Designing a minibinder against PqqD

The target is PqqD from Gammaproteobacteria, a peptide chaperone in pyrroloquinoline quinone biosynthesis. The site spans its strands, the adjoining loops and part of a helix, with hydrophobic side chains flanked by charged ones.

Target sequence: MNVELISSSAVPKFERGVRLKHDRVRERHVVLGPEMLIELNQTGTAIMSEIDGQSNLSEIVHRLAERFEVNPQDINQDVSEFCTTMVMRRVLHT

Starting minibinder, 94 residues: MREEIRRRLEAIIRQAARKLANGGYPPENEDEEDYEEAMEMKRRVEERGMRLVRELLDGEISAEDVREYIFNSGAFEGDEEMNRLLERILEEAQ

All structures here are models, and the effects on binding are predicted from them rather than measured.

In the starting design, binder L20 and M41 lie against the target stretch from L32 to L37. Binder R44, V45, R48 and Y69 surround target E35, while binder F71, N72 and E77 gather around target R89. Binder S73 pairs its backbone with that of target L37, and binder G24 and Y25 hydrogen bond to target K21 and R19, respectively. Each step makes substitutions in the best binder so far, called the reference, and is compared with it.

Step 1 makes F71W in helix 3 and E77F in the following loop, and the predicted outcome is a much less stable complex. W71 keeps the backbone hydrogen bond and packing that F71 has with target R89. E77 forms a salt bridge to the same arginine, whereas F77 finds no lasting partner. Further away, binder L20 loses target M36, binder G24 loses target K21, and binder M41 loses target P34. Removing the negative charge is a plausible cause, though the larger tryptophan may contribute.

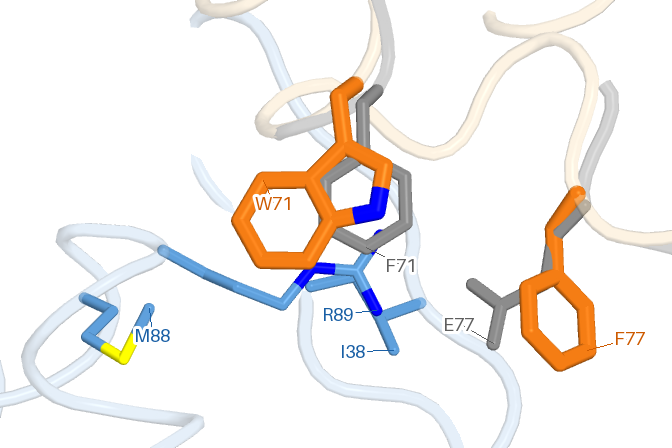
F71W and E77F near target I38, M88 and R89, with old side chains in gray, new ones in orange and target residues in blue. Only one of the repeated predictions is pictured each time, with dashes for its possible hydrogen bonds; the text counts only contacts that most of the models share.

Step 2 combines R44Y in helix 2 with N72D in helix 3. According to the prediction, this variant binds far worse than the reference. R44 rests on target P34 and E35, and N72 on target R89, but the variant cannot be placed reliably, so its contacts are unknown. Tyrosine removes a positive charge near the target's glutamate, which may matter, and adding an acid near the target's arginine does not rescue the pair.

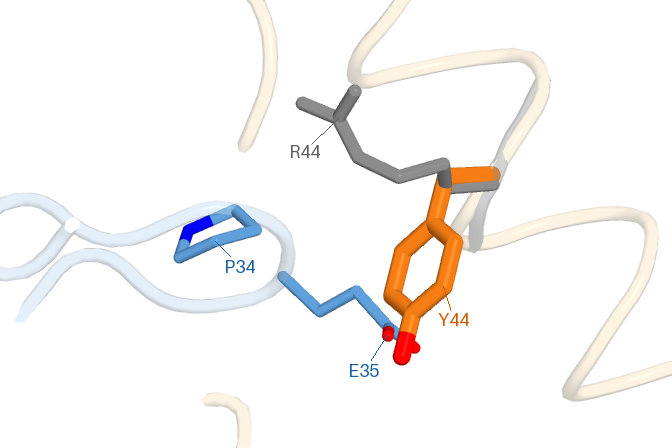
R44Y overlaid on the reference pose, with target P34 and E35.

Step 3 introduces L20F in helix 1 and Y25D in the loop after it. What this does to predicted binding is reduce it sharply. In the reference, L20 sits against target M36 and L37, while Y25 hydrogen bonds to target R19 and covers target L32. The variant has no dependable binding mode. Phenylalanine may be too bulky for the leucine's place, and aspartate offers little to a hydrophobic neighbor.

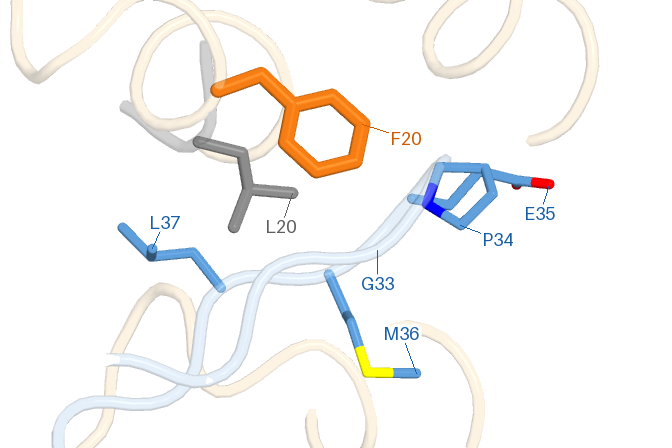
L20F overlaid on the reference pose, with target G33 through L37.

Step 4, Y25I in the loop with N72A in helix 3, greatly weakens predicted affinity. Isoleucine lacks the hydroxyl that Y25 can offer target R19, and alanine has less surface than N72 to lay against target R89. Either loss could loosen the interface, but this is an inference from the old contacts, since the variant's position on the target is uncertain.

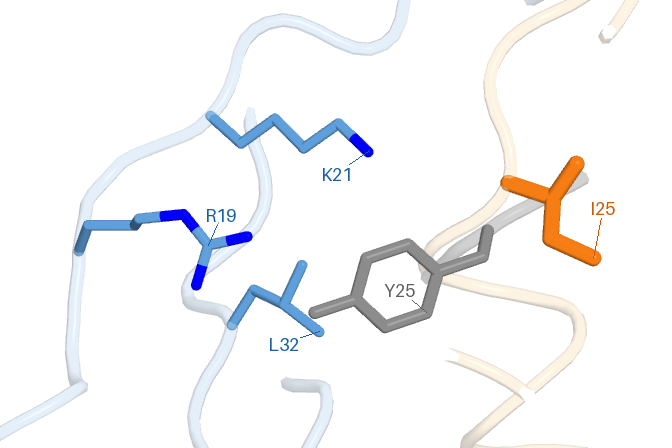
Y25I overlaid on the reference pose, with target R19, K21 and L32.

Step 5 puts Y69H and N72W into helix 3, and the computed outcome is a strongly destabilized complex. Y69 both hydrogen bonds to target E35 and leans on it, while N72 lies beside target R89. No trustworthy arrangement emerges for their replacements. Histidine may fall short of the glutamate that tyrosine reaches, and tryptophan may be a poor match for a spot occupied by a small amide.

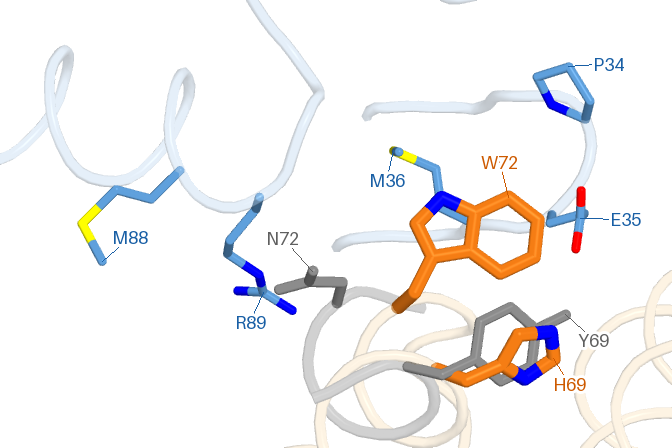
Y69H and N72W overlaid on the reference pose, with target P34, E35, M36, M88 and R89.

Step 6 pairs M41Y in helix 2 with F71Y in helix 3. The variant is predicted to bind far less well than the reference. The flexible M41 fits along target L32, P34, E35 and M36, and F71 meets target R89. Where the tyrosines would sit is unresolved. F71Y adds only a hydroxyl, so the rigid ring at binder position 41 seems the likelier problem.

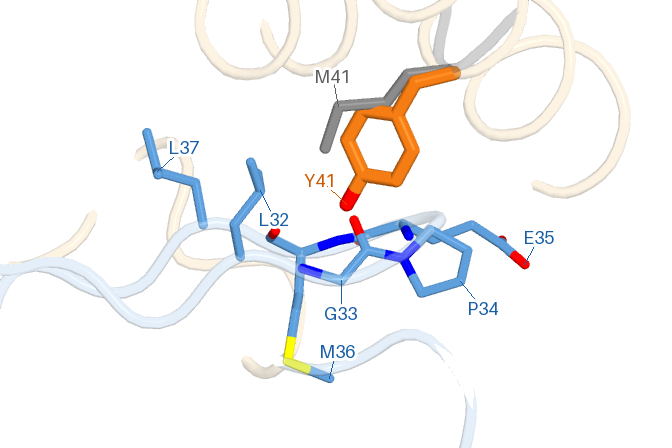
M41Y overlaid on the reference pose, with target L32 through L37.

Step 7 makes L20R in helix 1 and M41I in helix 2. Their effect on modelled binding is to reduce it, and the binder shifts on the target. R20 trades the leucine's packing on target M36 and L37 for contact with target E35 and a hydrogen bond between its backbone and that of target L37. I41 keeps target E35 and M36 but gives up L32 and P34.

New salt bridges join binder E37 to target K21 and binder E68 to target R90. Meanwhile binder G24 loses its bond to target K21, and binder Y25 and R44 no longer rest on target L32 and E35, respectively. The added charge pairs apparently do not make up for the lost packing.

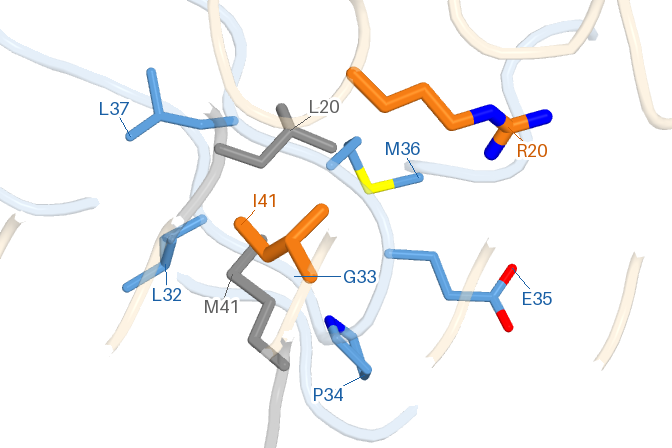
L20R and M41I, with target L32 through L37.

Step 8, R48H in helix 2 with N72D in helix 3, lowers expected affinity by a wide margin. R48 forms a salt bridge with target E35, which the shorter and mostly neutral histidine is unlikely to maintain. Aspartate again replaces the amide beside target R89. The model gives no clear placement for the variant, and the two effects cannot be separated.

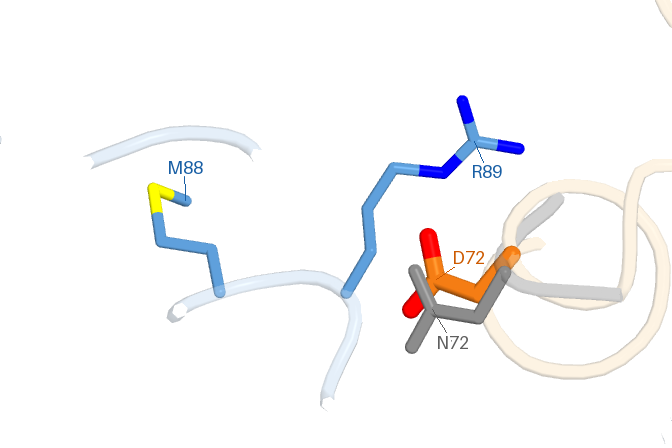
N72D overlaid on the reference pose, with target M88 and R89.

Step 9 brings in G23V in helix 1 and M41W in helix 2, and the predicted result is a far less stable complex. G23 only grazes target L37, whereas M41 is in the middle of the interface, against target L32 and P34 through M36. The variant's contacts cannot be established. Tryptophan may crowd that surface, and the branched valine is often unfavorable near the end of a helix.

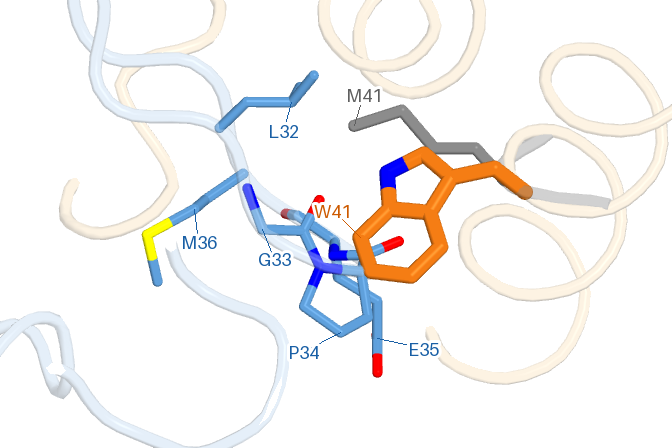
M41W overlaid on the reference pose, with target L32 through M36.

Step 10 combines F71Y in helix 3 with E77D in the following loop. According to the prediction, this variant binds better than the reference. Y71 preserves the backbone hydrogen bond and packing with target R89, and D77 preserves the salt bridge. Elsewhere, binder L20 loses target M36, binder G24 its bond to target K21, and binder Y25 its packing on target L32, so the contacts do not explain the gain. The shorter acid might hold the arginine with less flexibility, but neither substitution is tested alone. Both are carried forward in the new reference.

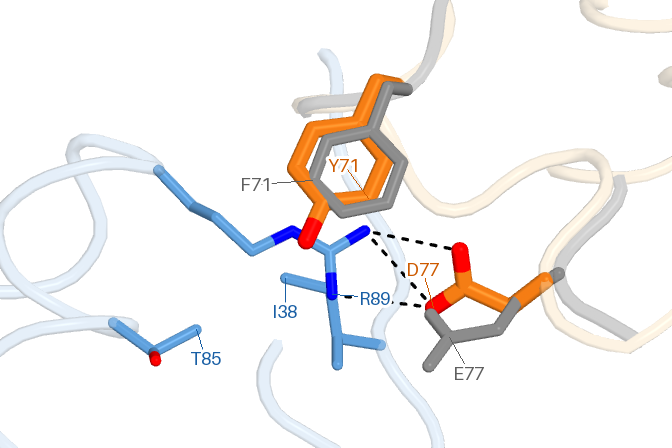
F71Y and E77D, with target I38, T85 and R89.

Step 11 makes N72S in helix 3 and D77P in the loop. What the pair does to computed binding is cut it severely. Both original residues engage target R89, and the variant has no convincing fit. Proline cannot form the salt bridge and restricts the loop backbone, while serine offers less packing than asparagine. Together with step 1, this suggests that binder position 77 needs an acid.

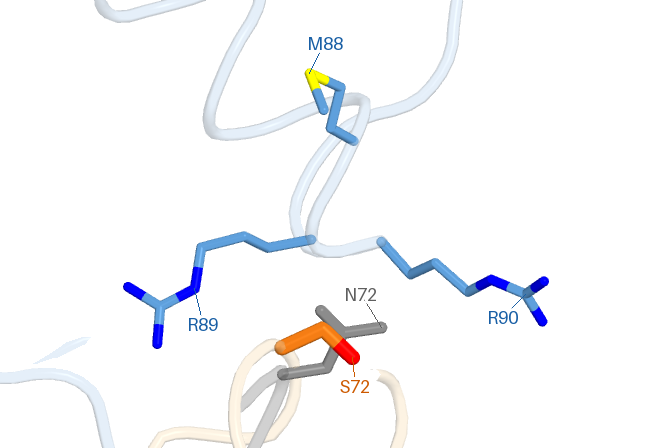
N72S overlaid on the reference pose, with target M88, R89 and R90.

Step 12, Y69H in helix 3 with G74N just beyond it, is expected to weaken affinity greatly. The tyrosine that hydrogen bonds to target E35 is again removed. G74 makes only glancing contact with target L37, I38 and R89, but a side chain there could crowd them or strain the turn. The variant's modelled position is too uncertain to confirm either idea.

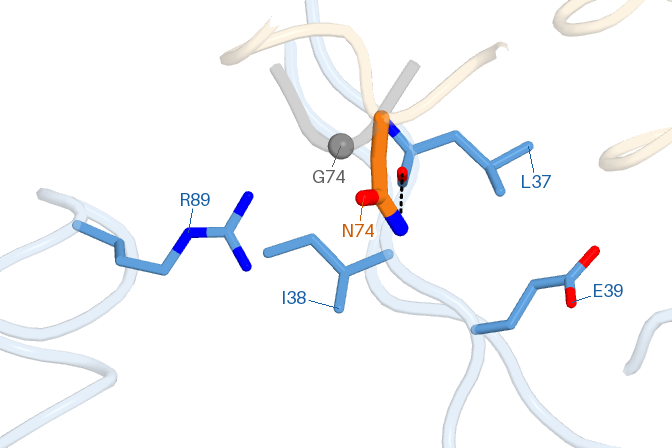
G74N, with target L37, I38, E39 and R89.

Step 13 tries L20Y in helix 1 with R48K in helix 2, and the modelled outcome is a heavily destabilized complex. In the reference, L20 touches target L37 and R48 pairs with target E35. Neither replacement can be located with confidence. Lysine keeps the charge but lacks arginine's broad hydrogen bonding group, and tyrosine, like phenylalanine in step 3, may be too large for binder position 20.

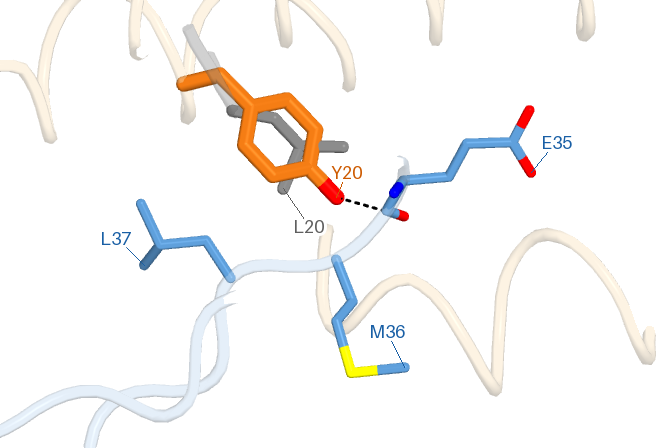
L20Y, with target E35, M36 and L37.

Step 14 places Y71E and S73Y in helix 3. The prediction has this variant binding much worse than the reference, with no settled orientation. Glutamate could attract target R89, but it removes the ring of a residue that packs there. S73 bonds to target L37 through the backbone, which requires a close approach that a tyrosine side chain may block.

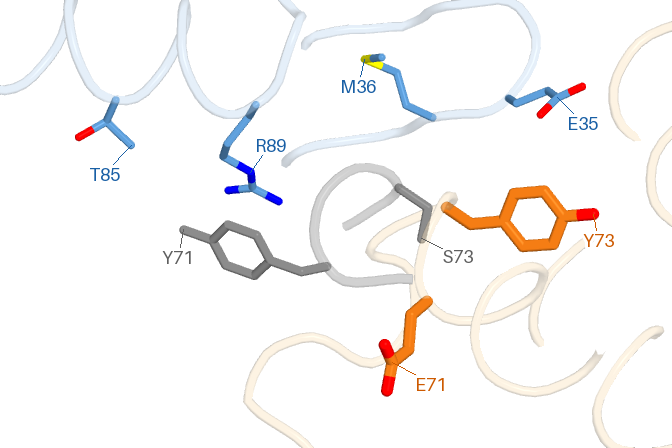
Y71E and S73Y, with target E35, M36, T85 and R89.

Step 15 introduces G23N in helix 1 and M41L in helix 2. What this does to predicted binding is improve it. G23 only brushes target D23, R26 and L37, whereas N23 makes a backbone hydrogen bond to target R28 and rests on target L37. M41, which in this reference packs only against target L32, gives way to a leucine lying on target E35, M36 and L37.

The binder loop after helix 1 also joins in, with its P26 against target R26 and its E28 and N29 against target V25. Leucine may suit the central surface while asparagine helps extend the interface, though the credit belongs to the pair. Both substitutions are carried forward.

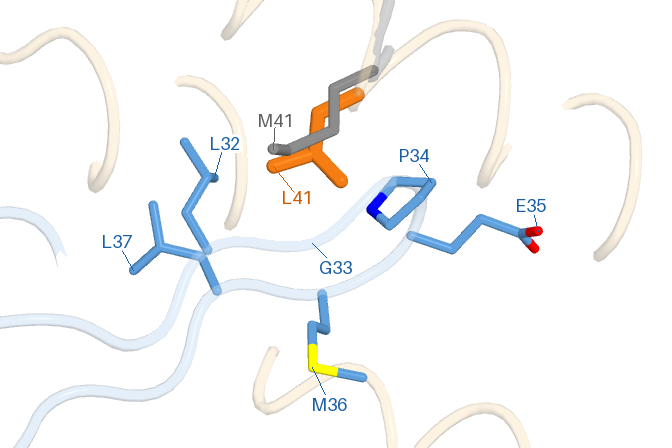
M41L, with target L32 through L37.

Step 16, L41Y in helix 2 with N72Y in helix 3, brings a large drop in predicted affinity. Rings replace the leucine on target E35, M36 and L37 and the asparagine on target R89, and no reliable complex results. This agrees with earlier aromatic substitutions at both binder positions and suggests that room is limited at one or both.

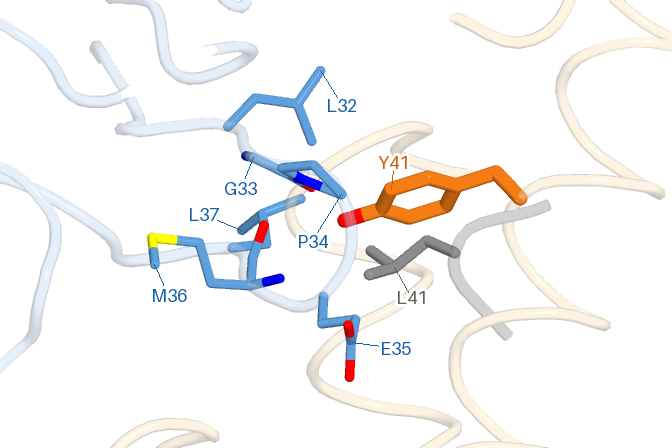
L41Y overlaid on the reference pose, with target L32 through L37.

Step 17 makes N22T in helix 1 and S73N in helix 3, and the computed outcome is a far weaker complex whose geometry is unclear. N22 has only a faint contact with target R26, so threonine might act through the shape of the helix end. Asparagine is larger than S73 and may disturb its backbone pairing with target L37.

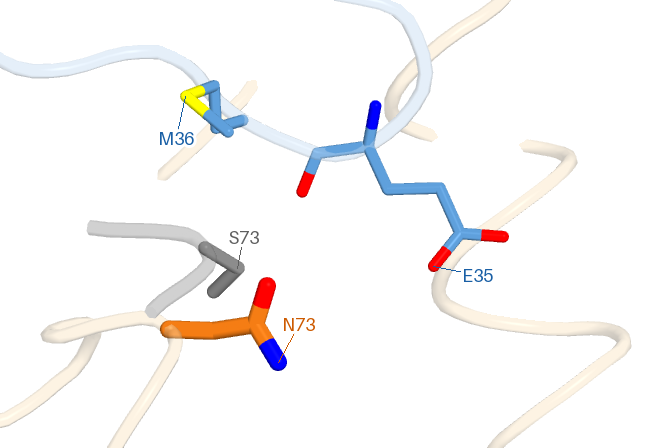
S73N, with target E35 and M36.

The best design overall is the one from step 15, which carries G23N, M41L, F71Y and E77D. It is predicted to bind far better than the starting design, and its interface is modelled with confidence.

Final sequence: MREEIRRRLEAIIRQAARKLANNGYPPENEDEEDYEEAMELKRRVEERGMRLVRELLDGEISAEDVREYIYNSGAFDGDEEMNRLLERILEEAQ

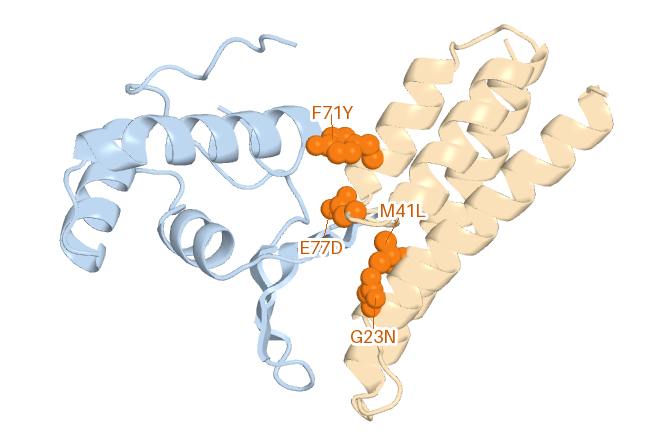
The final complex, with the target in pale blue, the binder in pale orange and the side chains that differ from the start as orange spheres.

Since substitutions come in pairs throughout, preferences at single positions are inferences. At the center, the predictions favor medium-sized aliphatic side chains, with binder L20 on target L37 and binder L41 on target E35 through L37, alongside a small S73 that permits backbone pairing. Target E35 is best served by binder R48 and Y69, supported by R44 and V45. Target R89 is best served by binder Y71, N72 and an acid at 77, aspartate in the best design. Around the edge, binder N23 reaches target R28, and the following loop covers target V25 and R26. Binder D34 and E37 form salt bridges with target K21, and E37 also pairs with target R19.

The predictions argue against aromatic rings at binder positions 20, 41 and 72, against larger side chains at 73 and 74, and against removing the charged or hydrogen bonding partners of target E35 and R89. Even small replacements for binder N72 appear only in variants that fare poorly. They favor a binder that keeps these polar partners, changes the center conservatively and adds contact at the rim.